Student: The target is a DUF2508 family protein from Limosilactobacillus mucosae: MTKELEHQLRLERSRVDKRADELVAFLDIQREHQTVSDAQLSLAETQFMLLETYYVLINRRIKDLKRKRG

The starting binder is a nanobody: QVQLQESGGGLVQAGGSLRLSCAASGSSISKYLVGWYRQAPGKLRELVAAINSRRITLYADSVKGRFTISRDNAKNTVYLQMNSLKAEDTAVYYCNANSLNRRNPEEYWGQGTQVTVSS

The two are predicted to dock like this:
Amino acid sequence: MTKELEHQLRLERSRVDKRADELVAFLDIQREHQTVSDAQLSLAETQFMLLETYYVLINRRIKDLKRKRG
Amino acid sequence: QVQLQESGGGLVQAGGSLRLSCAASGSSISKYLVGWYRQAPGKLRELVAAINSRRITLYADSVKGRFTISRDNAKNTVYLQMNSLKAEDTAVYYCNANSLNRRNPEEYWGQGTQVTVSS
């Protein structure tokens, strides 16, 4: 049970990591030459922060599962 | 290794202001995601505000417009300016720093500072 949950959390972390990388690449392009509205840029920055905070939460859950096993 | 020390808490009347500081030592936190969390008695710890290395910020809905997070990388310190304080803001406030390093993720917590808002 906990090994399967840890595996699923690691898969989700990888998906979040990939999405964060894609969004950072987009934000870097926009910083050099902005083509979207200011509103869109602000929302994308918020989305990036949400991905970062979600990544932190996933890491905390994995750490909690490993602490309980050891 | 990073050590975080919160300061600036205390007793304040409703409508008042406080400025919390989170001073880091040991290593620079300029590349870290830094967050302020709070925990009131009988409640779970909740995220209040966060600021990343790009200075993009995030706030809980309950504090938007009243609280402002900022960072001073030269002083290795993150601040939480809390204005228009309400009784429901009473909690222990914790500083959190996360490196987001994929190979070696690091997470640090301060010991907390009490904020008490009286009516």

With each chain numbered sequentially, how does the binder sit?

Tutor: The structures and binding effects here are all computed estimates that only experiments could confirm. The nanobody lies across a helical surface. Its CDR1 residue L33 and CDR2 residues N52, I56 and L58 gather around target M49, while its R54 pairs with target D28. In CDR3, N98 and L100 rest on the target, R102 reaches target D17 and D21, and E107 joins framework Y37 and W109 around target R60.

Student: The first mutant is L33D+T57S+N96Y. Binder L33 rests on target M49, E52 and T53, while T57 and N96 only graze target M49 and R60. Would it be preferred over the starting design?

Tutor: No, the start is predicted to bind far better and remains the incumbent, our best so far. The mutant has no reliable pose. Burying an aspartate beside the target's acidic E52 is plausibly costly, though the three mutations cannot be separated.

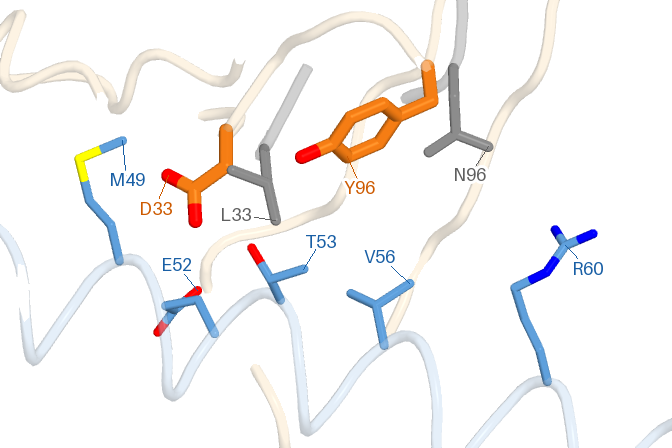
L33D+N96Y near target M49, E52, T53 and R60, with old side chains gray, new ones orange and target residues blue. In every panel, a dashed line is a polar contact in that particular model; the text counts only contacts that most of the models share.

Student: Binder N52 touches target M49 and hydrogen-bonds to target E52, and N96 skims target R60. Would N52Q+N96D count as affinity maturation?

Tutor: No, predicted affinity erodes sharply, and no convincing placement emerges. Glutamine keeps the amide but adds a carbon, so it may overshoot the hydrogen bond. The new aspartate could also contribute.

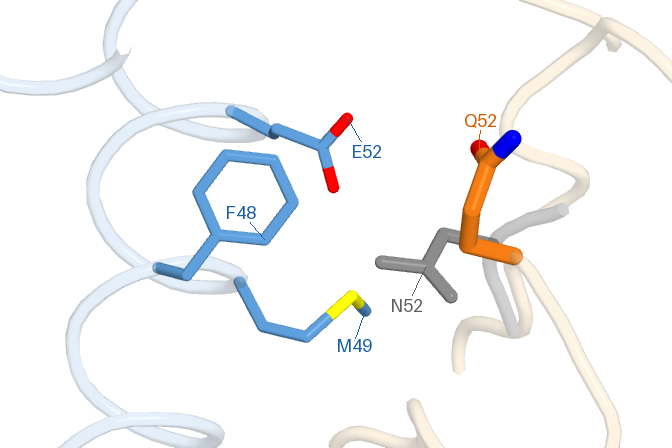
N52Q overlaid on the incumbent's pose, near target F48, M49 and E52.

Student: Binder L33 covers target M49, E52 and T53, and R102 forms salt bridges with target D17 and D21. Does L33S+R102F reduce affinity?

Tutor: Yes, the predicted drop is large, and the binding mode is uncertain. Serine offers little nonpolar surface and phenylalanine cannot form salt bridges, so two separate anchors may be lost together.

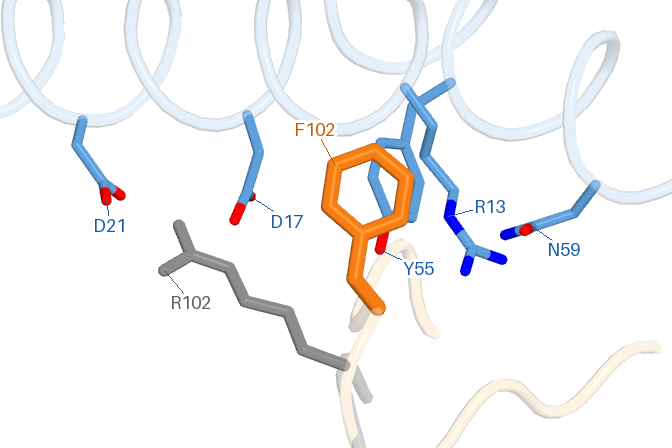
R102F overlaid on the incumbent's pose, near target D17, D21 and Y55.

Student: Binder R54 lies on target V24 and pairs with target D28, close to the target's positive R31. P105 in CDR3 brushes target N59. What do you predict for R54W+P105Q?

Tutor: Probably much weaker engagement. The tryptophan lies against target V24, L27 and D28, and the glutamine hydrogen-bonds to target Y55 and N59. The salt bridge is gone, however, and may be worth more than these additions and any relief from repulsion.

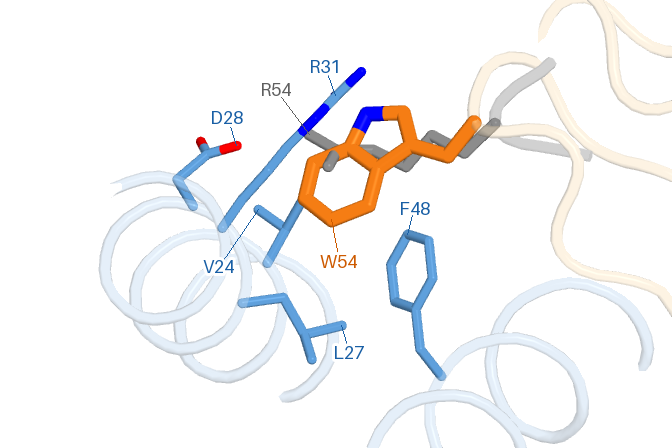
R54W beside target V24, L27, D28 and R31.

Student: In CDR2, A50 and I51 hardly reach target M49, while binder L100 leans on target E52 and Y55. Could A50G+I51T+L100Y weaken the interaction?

Tutor: Yes, it is expected to. The tyrosine keeps leucine's partners, and binder R54 gains contact with target L27 and a salt bridge to target E45, but binder E107 loses its packing against target R60. These shifts do not clearly explain the decline. Glycine and threonine might loosen the base of CDR2.

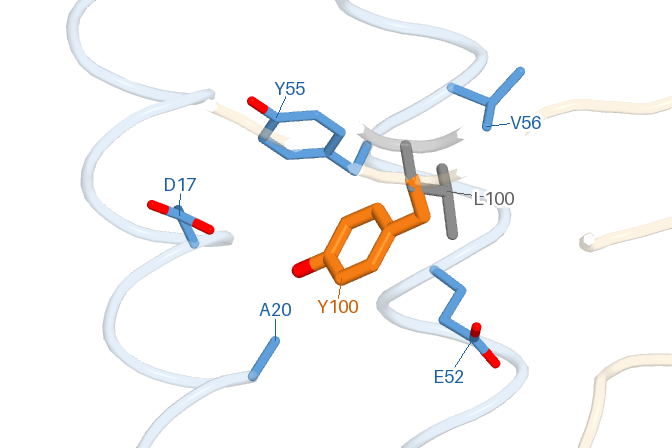
L100Y beside target E52, Y55 and V56.

Student: L33I+L58N changes two leucines, one on target M49, E52 and T53, the other on target M49 and L50. Would this mutant be preferred over the incumbent?

Tutor: No, the incumbent is modelled as far better, and the mutant finds no dependable pose. Polar asparagine is a poor match for methionine and leucine, and isoleucine's branch near the backbone may fit badly at position 33. Either could be responsible.

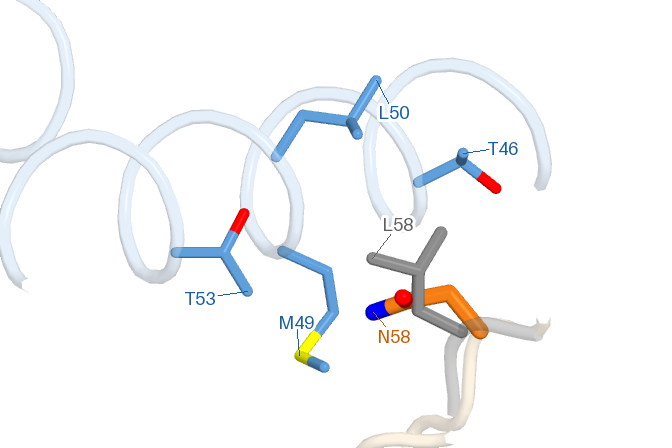
L58N overlaid on the incumbent's pose, near target M49, L50 and T53.

Student: Binder I56 sits against target E45, F48 and M49, and E107 forms a salt bridge with target R60. Would I56L+E107Y mature affinity?

Tutor: No, computed affinity falls steeply, with no trustworthy structure to inspect. Tyrosine removes the negative charge facing target R60, a plausible cost, while leucine reshapes the packing in CDR2.

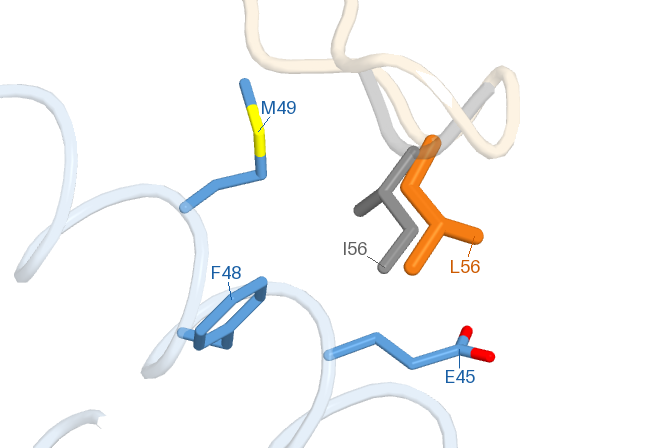
I56L overlaid on the incumbent's pose, near target E45, F48 and M49.

Student: Binder N52 hydrogen-bonds to target E52, and E107 pairs with target R60. Does N52Q+E107P lower affinity?

Tutor: Yes, greatly, according to the prediction, which leaves the pose unresolved. Proline removes the charge and constrains the CDR3 backbone. Both mutants containing N52Q fare badly, but neither isolates it.

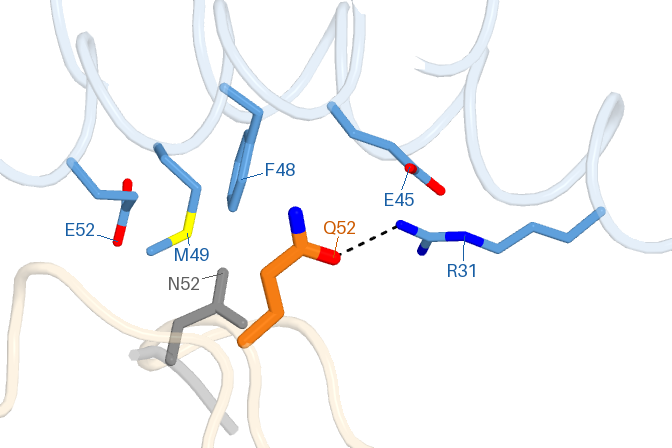
N52Q with target E45, F48, M49 and E52.

Student: Binder R54 and E107 make salt bridges to target D28 and R60, respectively. What should R54L+E107Q do to engagement?

Tutor: The prediction is much weaker engagement, without a settled pose. Glutamine is about the size of glutamate and leucine can still pack, but both are neutral. I would suspect the loss of the two charge pairs.

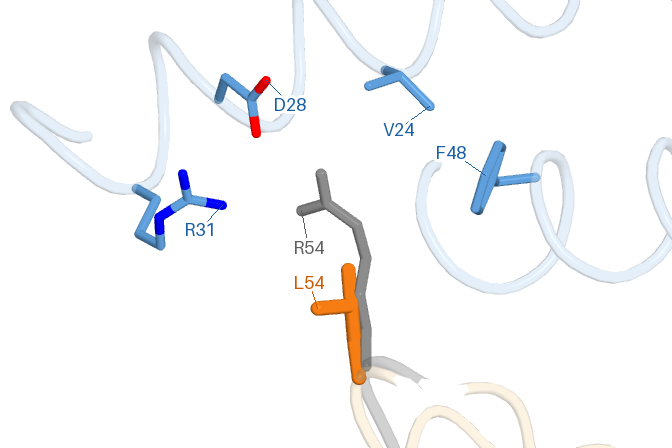
R54L overlaid on the incumbent's pose, near target V24, D28 and R31.

Student: In CDR3, R102 bridges target D17 and D21, and P105 scarcely meets target N59. Could R102K+P105Y weaken the interaction?

Tutor: Unlikely; it is predicted to strengthen it, and this mutant becomes the incumbent. Lysine retains both salt bridges, while tyrosine settles against target N59. The ring's added contact may supply the gain, although the two mutations arrive together.

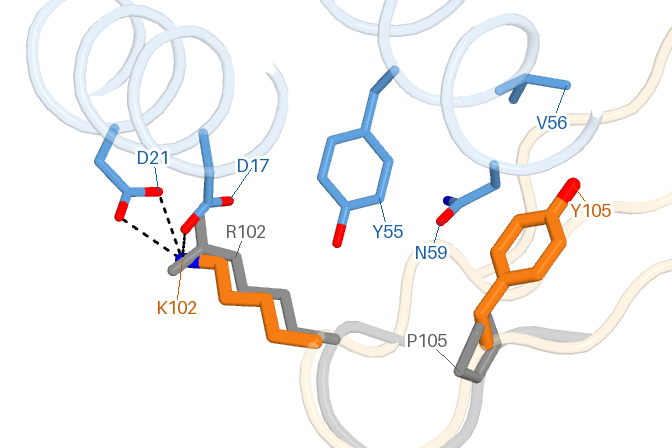
R102K+P105Y with target D17, D21, Y55 and N59.

Student: Binder L58 touches target M49 and L50, and the new K102 pairs with target D17 and D21. Would L58N+K102T be preferred?

Tutor: No, the incumbent is predicted to bind far better. Asparagine still meets target M49 but loses L50. Threonine touches target D17 and Y55 without forming salt bridges. Mere proximity seems a poor substitute for matching hydrophobicity and charge.

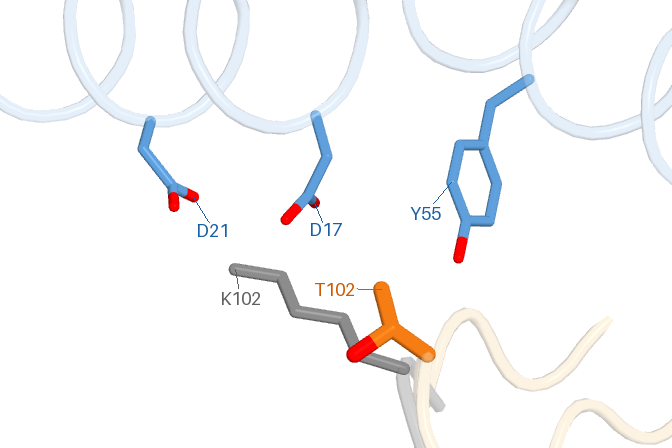
K102T near target D17, D21 and Y55.

Student: In CDR2, I51 grazes target M49, and I56 now rests on target E45 and M49. Would I51L+I56V be an affinity-maturing change?

Tutor: Yes, modelled affinity improves, and both mutations carry forward. The new residues keep the same partners, but nearby binder R54 trades target V24 for L27 and F48 and adds a salt bridge to target E45. Perhaps the smaller valine gives that arginine room, though I51L could also adjust the loop.

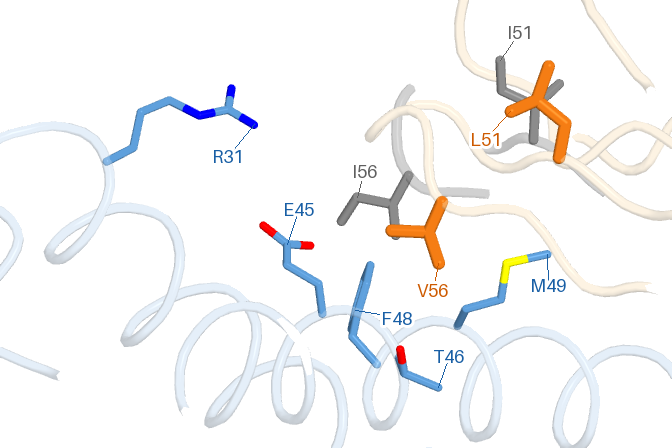
I51L+I56V near target E45, F48 and M49.

Student: Binder V56 contacts target E45 and M49, while K102 touches target D17 and pairs with D21. Does V56L+K102M reduce affinity?

Tutor: Yes, predicted affinity drops. Leucine adds contact with target F48, but binder R54 returns to target V24 and loses target L27 and the E45 bridge. Methionine makes no lasting contact, and binder L33 slips off target T53. Crowding in CDR2 and the missing positive charge could both matter.

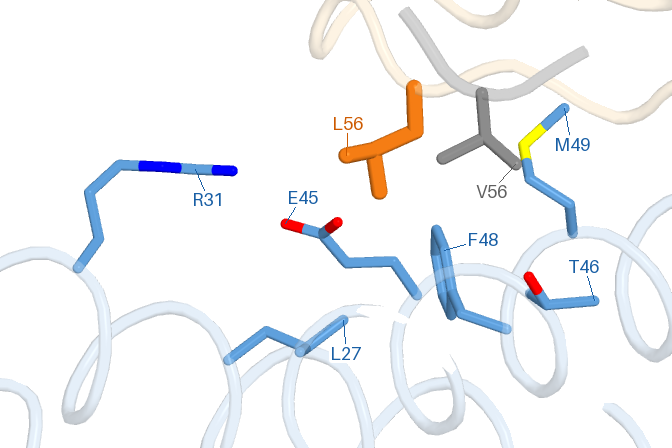
V56L in the binder, near target L27, E45, F48 and M49.

Student: Binder R55 in CDR2, and S99 and R103 in CDR3, have no persistent target contacts. What is the forecast for R55G+S99D+R103K?

Tutor: Stronger engagement is predicted, making this the new incumbent. None of the replacements holds on to the target either, so contacts do not explain the gain. Glycine might ease a turn, or the lower net positive charge might help, but these are guesses.

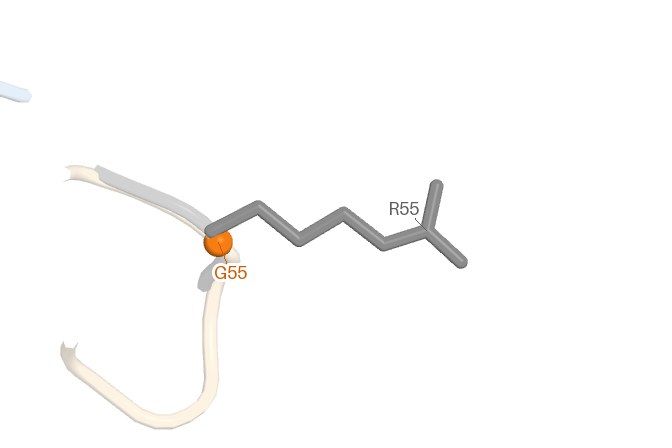
R55G, with no target residue close enough to be drawn.

Student: Binder L51 only brushes target M49, and N98 lies against target V56. Could L51F+N98Y weaken the interaction?

Tutor: Yes, weaker binding is expected. Tyrosine keeps target V56 and hydrogen-bonds to target N59, while binder Y105 gains target R13 and Y55. However, binder K102 loses its packing on target D17 and its bridge to D21, and binder L33 loses target T53. The added bulk may displace more valuable interactions than it creates.

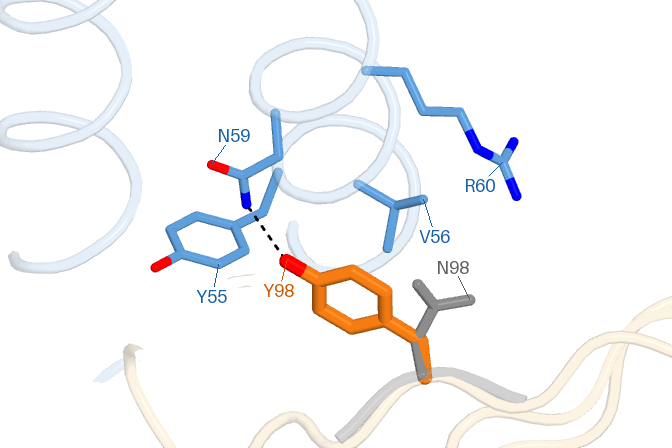
N98Y beside target Y55, V56, N59 and R60.

Student: Binder L33 now rests on target E52 and T53, and E107 still pairs with target R60. Would L33Y+E107I be favored over the incumbent?

Tutor: No, the prediction strongly favors the incumbent and cannot place the mutant with confidence. Tyrosine may be too large for this central site, and isoleucine cannot complement the charge of target R60.

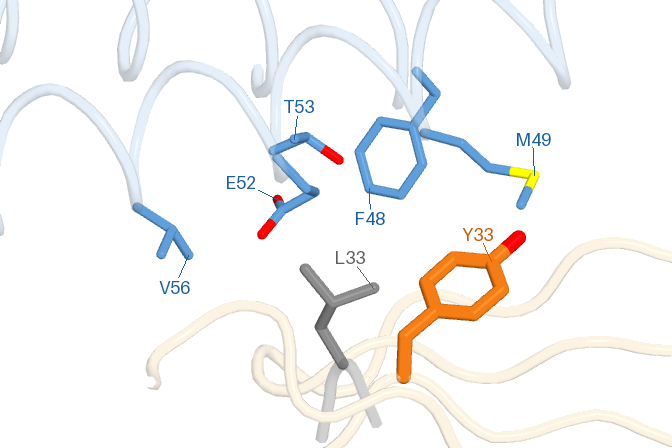
L33Y near target M49, E52, T53 and V56.

Student: In CDR3, N96 skims target R60, K102 bridges target D17 and D21, and Y105 lies on target N59. Would N96Y+K102Y+Y105Q mature affinity?

Tutor: No, computed affinity erodes severely. Binder Y96 still hardly reaches target R60, Y102 has no stable partner, and Q105 shifts to target Y55. Packing also lapses between binder L33 and target T53, and between binder E107 and target R60. Every mutant with a neutral residue at 102 has declined, which suggests that charge matters there, though other mutations always accompany it.

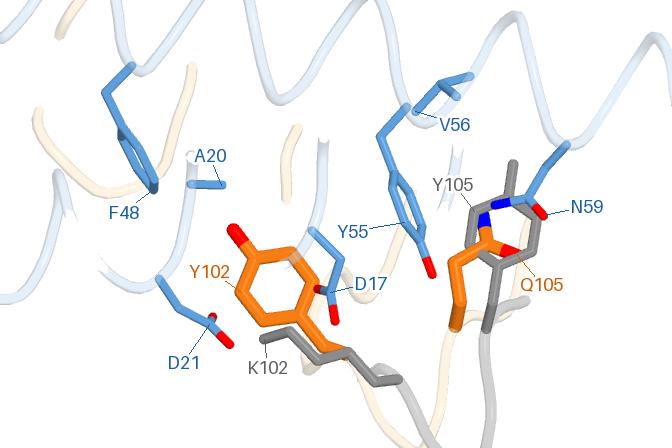
K102Y+Y105Q with target D17, D21, Y55 and N59.

Student: Binder L100 contacts target E52 and Y55, and Y105 covers target N59. Does L100I+Y105A reduce affinity?

Tutor: Yes, a reduction is predicted. Isoleucine keeps only target E52, and alanine merely grazes target Y55 and N59. Binder K102 also loses its packing on target D17 and its bridge to D21, so the leucine and tyrosine may help hold the lysine in place.

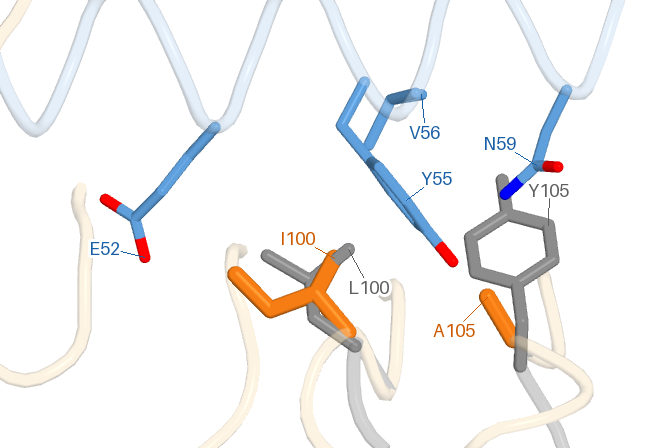
L100I+Y105A near target E52, Y55 and N59.

Student: Binder R54 lies across target V24, L27 and F48 and bridges target D28 and E45, near R31. Binder L58 meets target M49 and L50. What would R54Q+L58V do?

Tutor: Engagement is expected to be far weaker. Glutamine touches and hydrogen-bonds to target R31 but gives up both salt bridges and the hydrophobic contacts. Valine reaches target M49 but not L50. Both positions seem to benefit from the longer side chain.

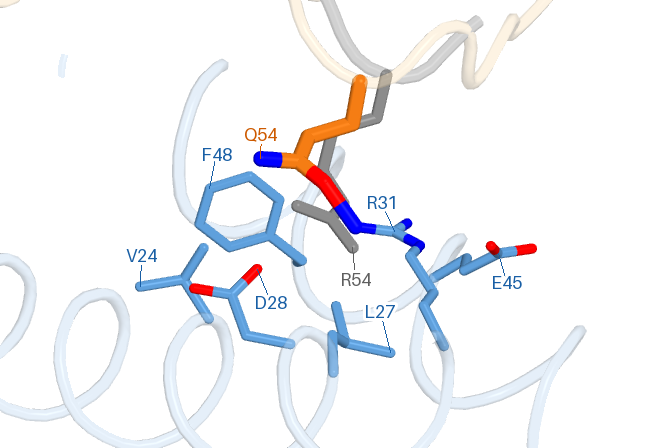
R54Q among target V24, L27, D28, R31, E45 and F48.

Student: Which design comes out best overall?

Tutor: The one carrying I51L+R55G+I56V+S99D+R102K+R103K+P105Y, which has a confidently modelled interface and is predicted to bind far better than the start. Its sequence is: QVQLQESGGGLVQAGGSLRLSCAASGSSISKYLVGWYRQAPGKLRELVAALNSRGVTLYADSVKGRFTISRDNAKNTVYLQMNSLKAEDTAVYYCNANDLNKKNYEEYWGQGTQVTVSS

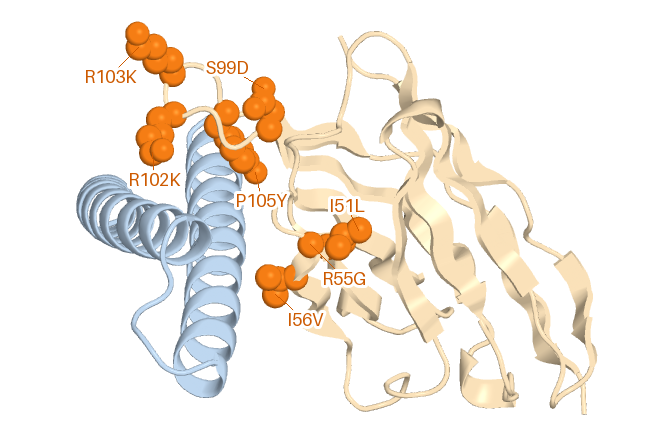
The final complex, with the target pale blue, the binder pale orange and side chains that differ from the start as orange spheres.

Student: So what does this target want from a binder?

Tutor: The mutations come in groups, so each position's role is an inference. The predictions favor a closely fitted center flanked by complementary charges. In the center, they favor binder leucines at 33 against target E52 and T53, at 58 against target M49 and L50, and at 100 against target E52 and Y55. Binder N52 supplies a short amide for target E52, a compact valine suits binder position 56, and a tyrosine at 105 covers target N59.

Around these, they favor arginine at 54 for target D28 and E45, a positive residue such as lysine at 102 for target D17 and D21, and glutamate at 107 for target R60. They argue against neutralizing those charges, reshaping the central leucines, or adding bulk that gains a contact at the expense of an existing salt bridge.